# Side-chain replacements in a minibinder against a TIGR04076 repeat protein

The target was a bacterial repeat protein of the TIGR04076 family, and the sequence used may represent a single domain of it. Its binding site was a largely hydrophobic helical surface, bordered by loops that offered both nonpolar side chains and hydrogen-bonding groups.

Target sequence: MKKFEYQIEKVTGHCSCGYKVGDIFQCEGMNTPCTPFCGGAYMALFPIQVALHNGATFNFEENPKSKGNLACPDNGYVVFKVTLIEE

Starting binder, a design of 69 residues with three helices: GSLLERLIDRSAREIARIMVEKVGAKPLDEESIEALKNWLRFMVAYYGGEDPEEVLRRLVRRVLYYMEN

Modelled complex:
Amino acid sequence: MKKFEYQIEKVTGHCSCGYKVGDIFQCEGMNTPCTPFCGGAYMALFPIQVALHNGATFNFEENPKSKGNLACPDNGYVVFKVTLIEE
Amino acid sequence: GSLLERLIDRSAREIARIMVEKVGAKPLDEESIEALKNWLRFMVAYYGGEDPEEVLRRLVRRVLYYMEN
Repeated sequence: MKKFEYQIEKVTGHCSCGYKVGDIFQCEGMNTPCTPFCGGAYMALFPIQVALHNGATFNFEENPKSKGNLACPDNGYVVFKVTLIEE
Repeated sequence: GSLLERLIDRSAREIARIMVEKVGAKPLDEESIEALKNWLRFMVAYYGGEDPEEVLRRLVRRVLYYMEN
């Protein structure tokens, strides 16, 4: 089963879910990393996870199996990165 | 299905097309299409005070933006 890592890249304002820079979560397949999991993170990240699950490469990224600069839809105060870490 | 479900299905398939065309995904299987539809249903409910068709258009544009940037 494919494994993904979510990482908090930046926090520039209030995060209603309490995330901090350097926080890391892992998940497999089409699952979220943990329970409870922040809806804002799910909103920003899940389509990228689906793309990576289906073989996408983000060739404009330093690591093509990673997509960063994914802003939280509420205010953009939290910025995420998703990485495919295991095929 | 309902008008909303048809709009969600159309939006999910447009996102799938974007993934294939912009970032080289293989054609998404039915599990992946259903996962995108579930995500879209969640997002429409999350923005429940807004016109669902406008929410879906905005979400597709957002996905396209991240597939290019």

The structures and effects on binding described here came from a prediction model, so they are presumably sensible estimates, but none was measured. Each variant carried one replacement and was compared with the incumbent, the best design up to that point.

## p.Lys26Gln

Binder Lys26, in the loop after the first helix, rested against target Asn54 and shared a backbone-to-backbone hydrogen bond with it. Replacement with glutamine was computed to be neutral. The packing disappeared but the hydrogen bond survived, suggesting that the main chain mattered more here than the side chain.

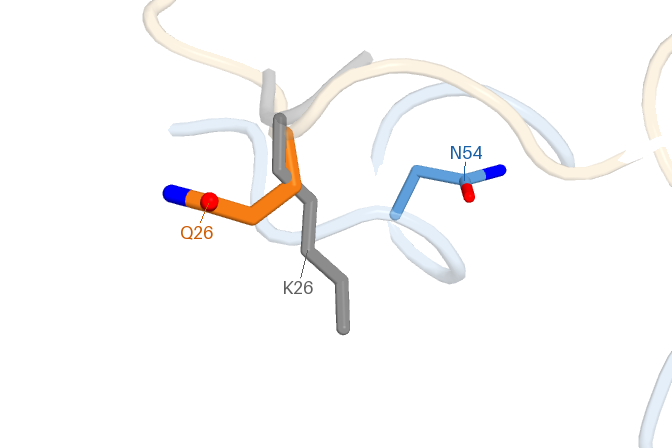
The p.Lys26Gln replacement beside target Asn54, with the old side chain in gray, the new one in orange and target residues in blue. Here and below, any dashes link polar atoms that lie close in one sampled model; the text follows the consensus of the predictions, so the two can differ.

## p.Phe42Trp

In the second helix, binder Phe42 lay against target Tyr42 and Met43. The tryptophan variant was equivalent by the score. Its larger ring touched only Tyr42, so the extra aromatic surface apparently found nothing more to cover.

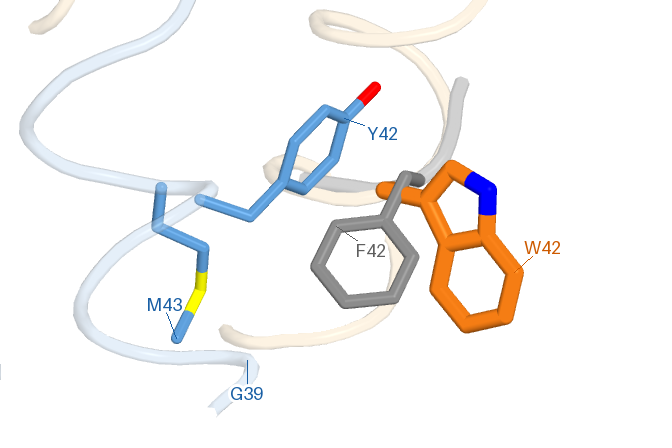
The p.Phe42Trp replacement with target Gly39, Tyr42 and Met43.

## p.Tyr66Trp

Binder Tyr66, late in the third helix, contacted target Lys67 and Leu70 and hydrogen-bonded to the backbone of Ala71. With tryptophan there, the design was neither superior nor inferior by the score. The indole kept target Leu70 and reached Ala44 and Ile48, giving up Lys67 and the hydrogen bond. One set of contacts may simply have substituted for the other.

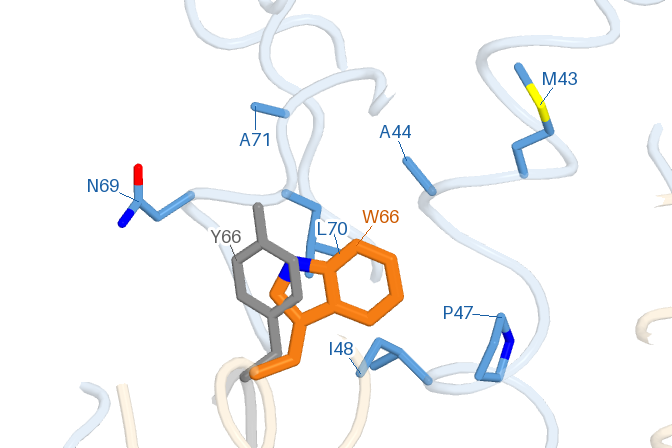
The p.Tyr66Trp replacement among target residues including Ala44, Ile48, Leu70 and Ala71.

## p.Phe42Leu

Leucine was next put in place of binder Phe42, the ring lying on target Tyr42 and Met43. The computed effect was negligible. Like tryptophan, leucine retained only Tyr42, which suggested that either kind of hydrophobic side chain sufficed in this design.

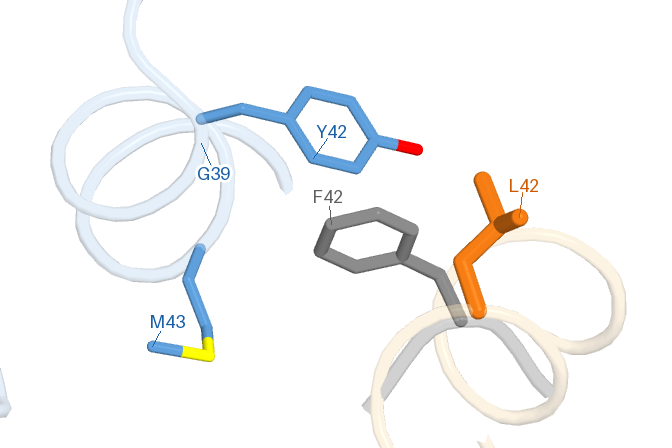
The p.Phe42Leu replacement near target Gly39, Tyr42 and Met43.

## p.Ser32Asn

Binder Ser32, in the second helix, formed a hydrogen bond with target Asn54. Asparagine proved comparable by the score. Its amide preserved that bond, as a small polar group readily can, and an added contact with target Met30 brought no evident benefit.

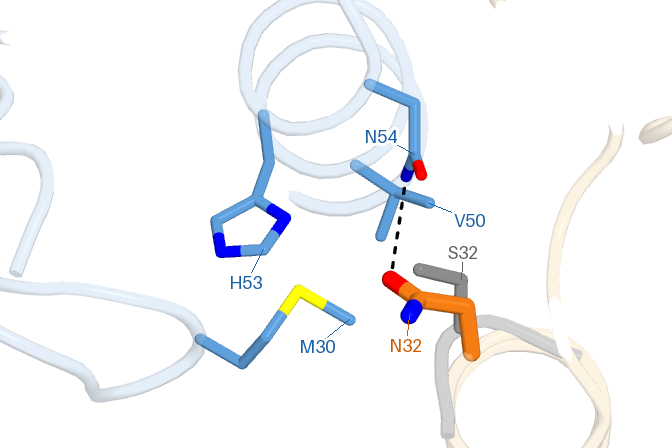
The p.Ser32Asn replacement with target Met30, Val50, His53 and Asn54.

## p.Arg62Ala

From the third helix, binder Arg62 leaned on target Pro73. Shortening it to alanine was computed to make no real difference. Alanine had no persistent contact with the target, so the arginine's packing probably contributed little at this stage.

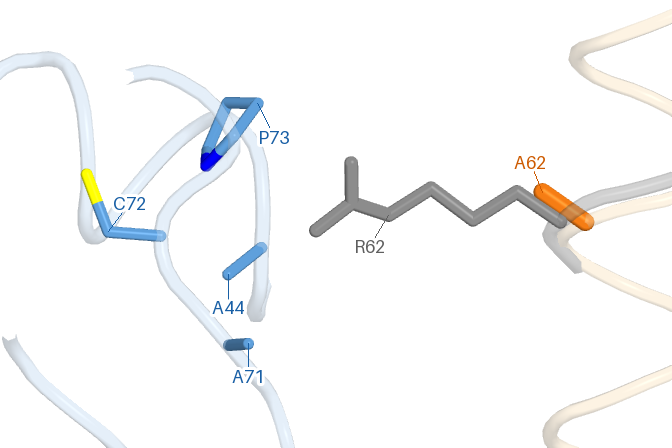
The p.Arg62Ala replacement opposite target Ala44, Ala71, Cys72 and Pro73.

## p.Tyr66Phe

This replacement removed the hydroxyl of binder Tyr66, which touched target Lys67 and Leu70 and bonded to the Ala71 backbone. The variant was level with the incumbent by the score, and the starting design stayed in place.

Phenylalanine contacted only target Leu70. Elsewhere, binder Glu31 met target Met30, and binder Trp39 and Tyr47 settled against target Met43, which lost its backbone hydrogen bond with Trp39 and its contact with binder Phe42. As with tryptophan, the tyrosine's hydrogen bond appeared dispensable.

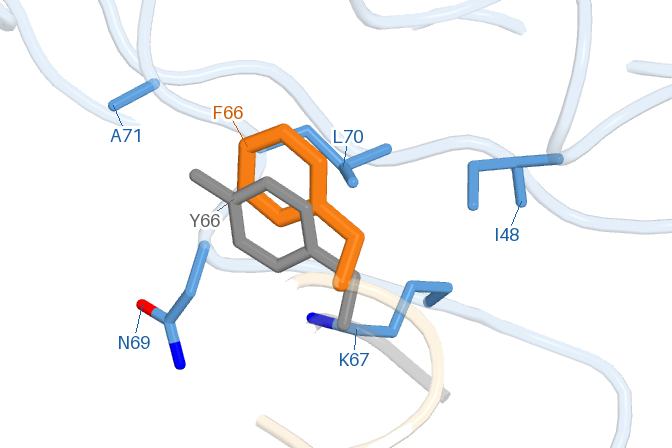
The p.Tyr66Phe replacement with target Ile48, Lys67, Asn69, Leu70 and Ala71.

## p.Glu54Ala

Binder Glu54 sat in the third helix and made no lasting contact with the target. Its replacement with alanine was computed to be favorable, and this variant became the incumbent.

Alanine did not reach the target either, but other contacts shifted. Binder Glu31 gained target Met30, binder Met43 gained target Tyr42, and binder Trp39 packed against target Met43 while losing its hydrogen bond to that residue's backbone. Binder Phe42 and Tyr46 also left target Met43. These exchanges did not clearly explain the gain. Alanine's strong helix propensity, or the removal of a negative charge, may have helped indirectly.

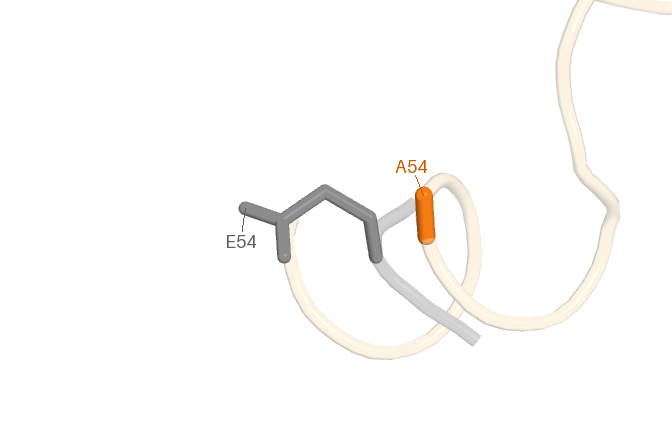
The p.Glu54Ala replacement, with no target residue near enough to be drawn.

## p.Leu59Ala

Binder Leu59, also in the third helix, pressed against target Met43. The alanine variant was superior by the score and took over as incumbent, now carrying both p.Glu54Ala and p.Leu59Ala.

Position 59 no longer touched the target consistently, and binder Met43 lost target Tyr42. However, binder Trp39 recovered its hydrogen bond to the target Met43 backbone and formed another from its own backbone to target Tyr42, while binder Phe42 reached target Gly39. Removing bulk plausibly let the second helix seat more closely. A hydrophobic contact can be worth surrendering when its neighbors fit better without it.

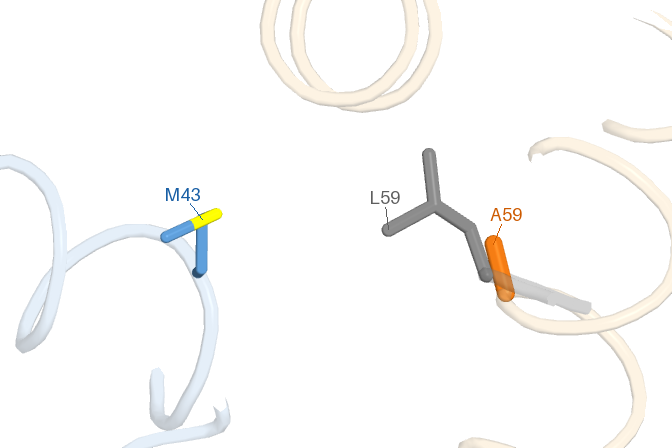
The p.Leu59Ala replacement beside target Met43.

## p.Phe42Leu alongside Ala54 and Ala59

Leucine was tried again at binder position 42, where phenylalanine now covered target Gly39, Tyr42 and Met43. This time the replacement was computed to be unfavorable, and the incumbent was retained.

Leucine kept target Tyr42 and Met43 but missed Gly39. Binder Trp39 also lost its hydrogen bonding with target Tyr42, and binder Ala35 parted from target Met30. Glycine leaves an exposed patch of helix that a flat ring can cover well, and that fit may have steadied the neighboring contacts. The starting design lacked the Gly39 contact, which could explain why the same replacement had been harmless there.

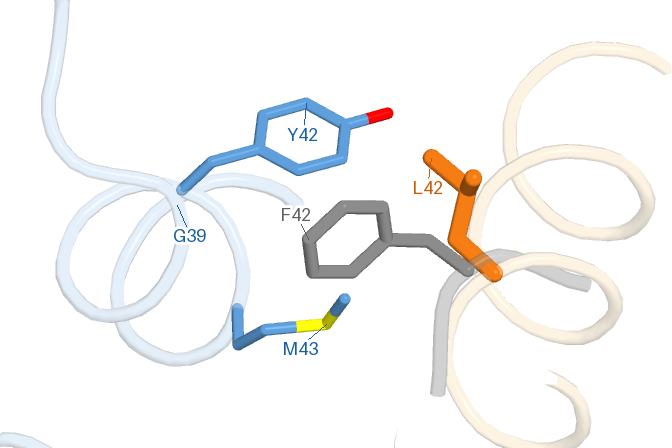
The p.Phe42Leu replacement in the alanine-substituted binder, with target Gly39, Tyr42 and Met43.

## p.Lys26Arg

In the incumbent, binder Lys26 held target Asn54 through a backbone hydrogen bond alone. Arginine left the design essentially unchanged by the score. It kept that bond, packed against Asn54 and bonded to the target His53 backbone, but brought its positive charge near target Lys2. Binder Tyr66 also lost a hydrogen bond to the target Asn69 backbone. Gains and costs may have canceled, or, as glutamine suggested, this side chain may have mattered little.

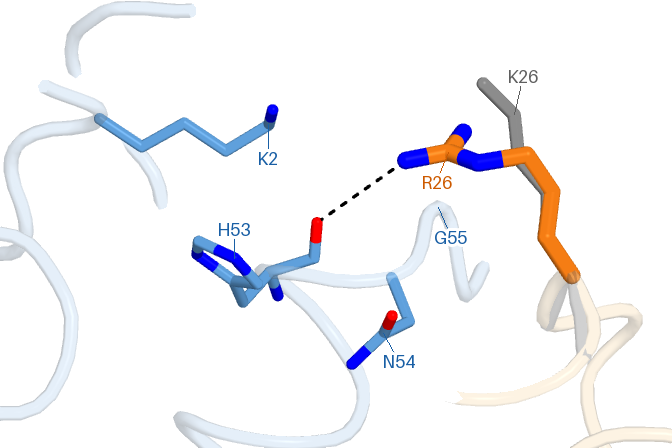
The p.Lys26Arg replacement with target Lys2, His53, Asn54 and Gly55.

## p.Tyr66Asp

Binder Tyr66 now lay against target Lys67 and Leu70 and hydrogen-bonded to the backbones of target Asn69 and Ala71. Exchanging it for a short, charged aspartate was computed to be neutral.

Aspartate retained only target Leu70. Binder Arg62 moved from target Pro73 to Ala44, and the backbone of binder Asn69 released target Lys67. Every residue tried at position 66 touched Leu70, and neither an aromatic ring nor the tyrosine's hydrogen bonds seemed necessary.

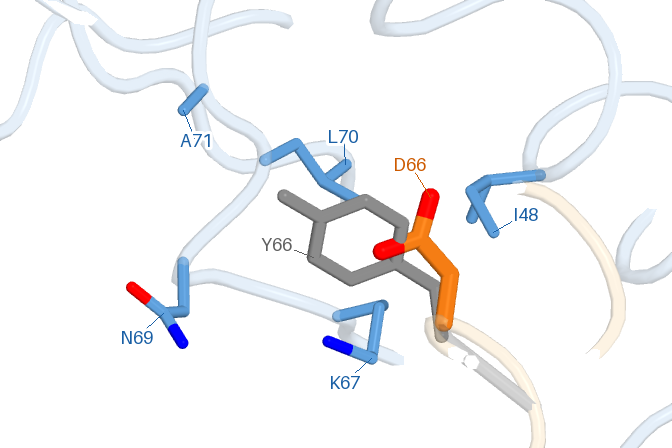
The p.Tyr66Asp replacement near target Ile48, Lys67, Asn69, Leu70 and Ala71.

## p.Leu3Glu

Binder Leu3, at the start of the first helix, had no stable contact with the target. The glutamate variant matched the incumbent by the score. It too stayed clear of the interface, presumably leaving its charge in solvent.

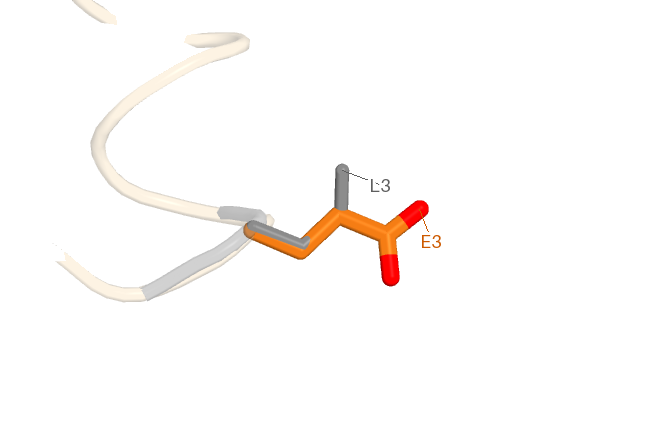
The p.Leu3Glu replacement, too far from the target for any of its residues to be drawn.

## p.Arg62Tyr

Besides resting on target Pro73, binder Arg62 by now bonded to the target Ala71 backbone. Tyrosine was computed to be neither favorable nor unfavorable. It preserved those interactions and added packing and a hydrogen bond to the backbone at target Ala44. Binder Leu36 also gained target Pro47, and binder Tyr66 packed against target Asn69. Since neither trimming position 62 earlier nor enriching its contacts here mattered, it probably contributed little.

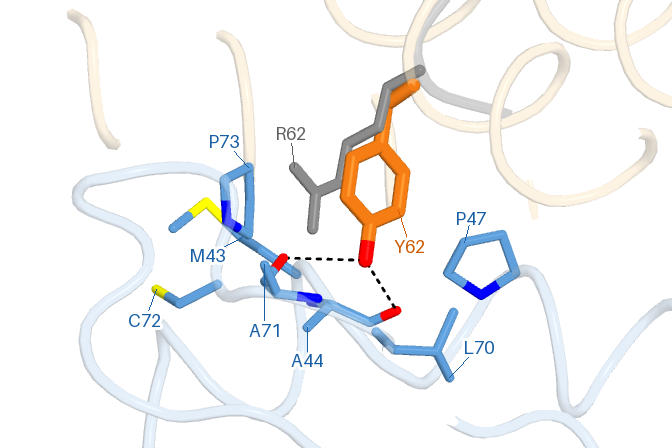
The p.Arg62Tyr replacement among target residues including Ala44, Ala71 and Pro73.

## p.Glu68Ala

Near the end of the third helix, binder Glu68 only grazed target Phe60. Alanine gave an equivalent design by the score. The contact remained marginal, and binder Tyr66 lost its bond to the target Asn69 backbone. Exchanging glutamate for alanine was evidently no general recipe for improvement.

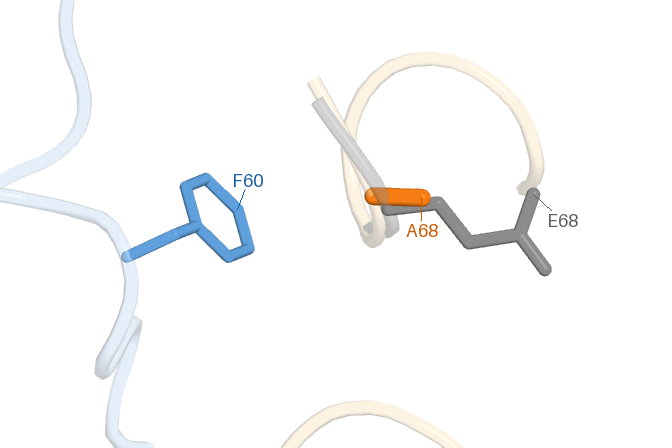
The p.Glu68Ala replacement beside target Phe60.

## p.Val23Asp

Binder Val23, in the first helix, nestled against target Ala56 and Phe58 and shared a backbone hydrogen bond with Thr57. The computed effect of aspartate was negligible. It lost Ala56 but kept Phe58 and the hydrogen bond, while binder Leu36 gained target Pro47 and binder Met67 gained target Ala51. A carboxylate usually suits a nonpolar patch poorly, but the preserved main-chain bond and the new packing may have compensated.

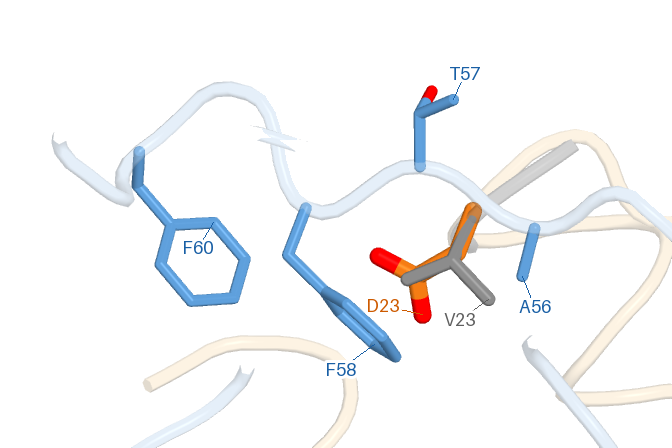
The p.Val23Asp replacement with target Ala56, Thr57, Phe58 and Phe60.

## p.Met43Val

Binder Met43, in the second helix, touched the target's own Met43. The valine variant was on a par with the incumbent by the score. The shorter side chain maintained the contact, which may have been all this position required. Binder Trp39 lost its backbone hydrogen bond to target Tyr42, and binder Tyr66 its bond to the target Asn69 backbone, without apparent cost.

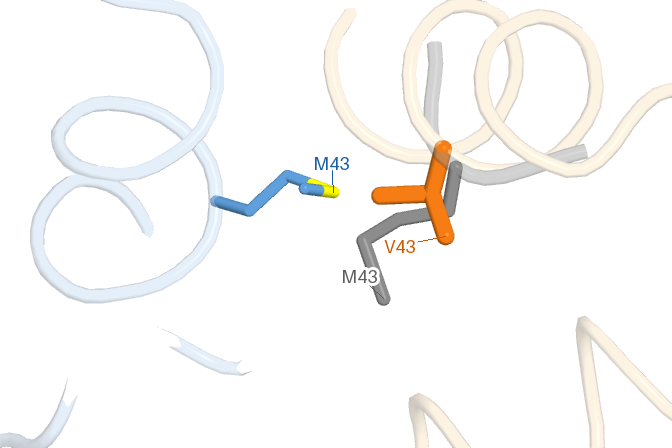
The p.Met43Val replacement against target Met43.

## The resulting design

The best design overall carried p.Glu54Ala and p.Leu59Ala. It was far superior to the starting binder by the score, and its interface was predicted with confidence.

Final sequence: GSLLERLIDRSAREIARIMVEKVGAKPLDEESIEALKNWLRFMVAYYGGEDPEAVLRRAVRRVLYYMEN

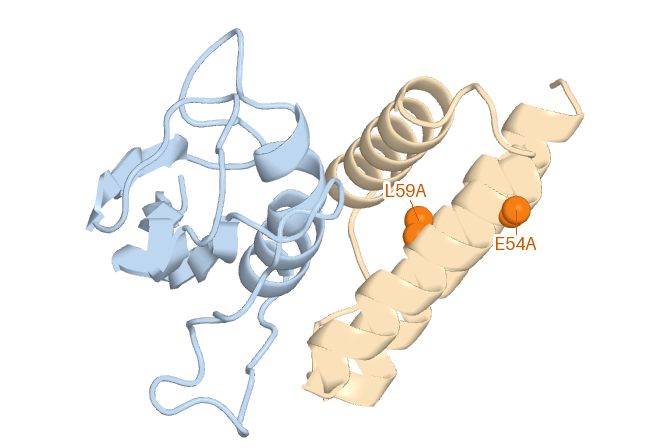
The whole final complex, with the target in pale blue, the binder in pale orange and the side chains that differ from the start as orange spheres.

## What the predictions favored for this target

The modelled interface centered on hydrophobic side chains covering the target's helical surface. Binder Trp39 spanned target Tyr42, Met43, Phe46 and Pro47 and added hydrogen bonds. Around it, binder Met19, Ala35, Leu36 and Val63 together covered target Phe46, Pro47, Val50 and Ala51. These positions were never varied, so their importance was inferred from contacts alone.

The clearest preferences were for phenylalanine over leucine at binder position 42 once it could reach target Gly39, for alanine over leucine at 59, and for alanine over glutamate at 54, away from the interface. Methionine and valine served equally at binder position 43.

At the rim, backbone hydrogen bonds from binder positions 23 and 26 to target Thr57 and Asn54 persisted through replacements, and serine or asparagine at 32 could bond to target Asn54. Binder positions 3, 62, 66 and 68 accepted quite different chemistry without gain or loss.

The predictions thus argued against restoring leucine's bulk at binder position 59 or giving up the ring at 42 in the closer-fitting design, and they gave no reward for simply adding contacts at the rim.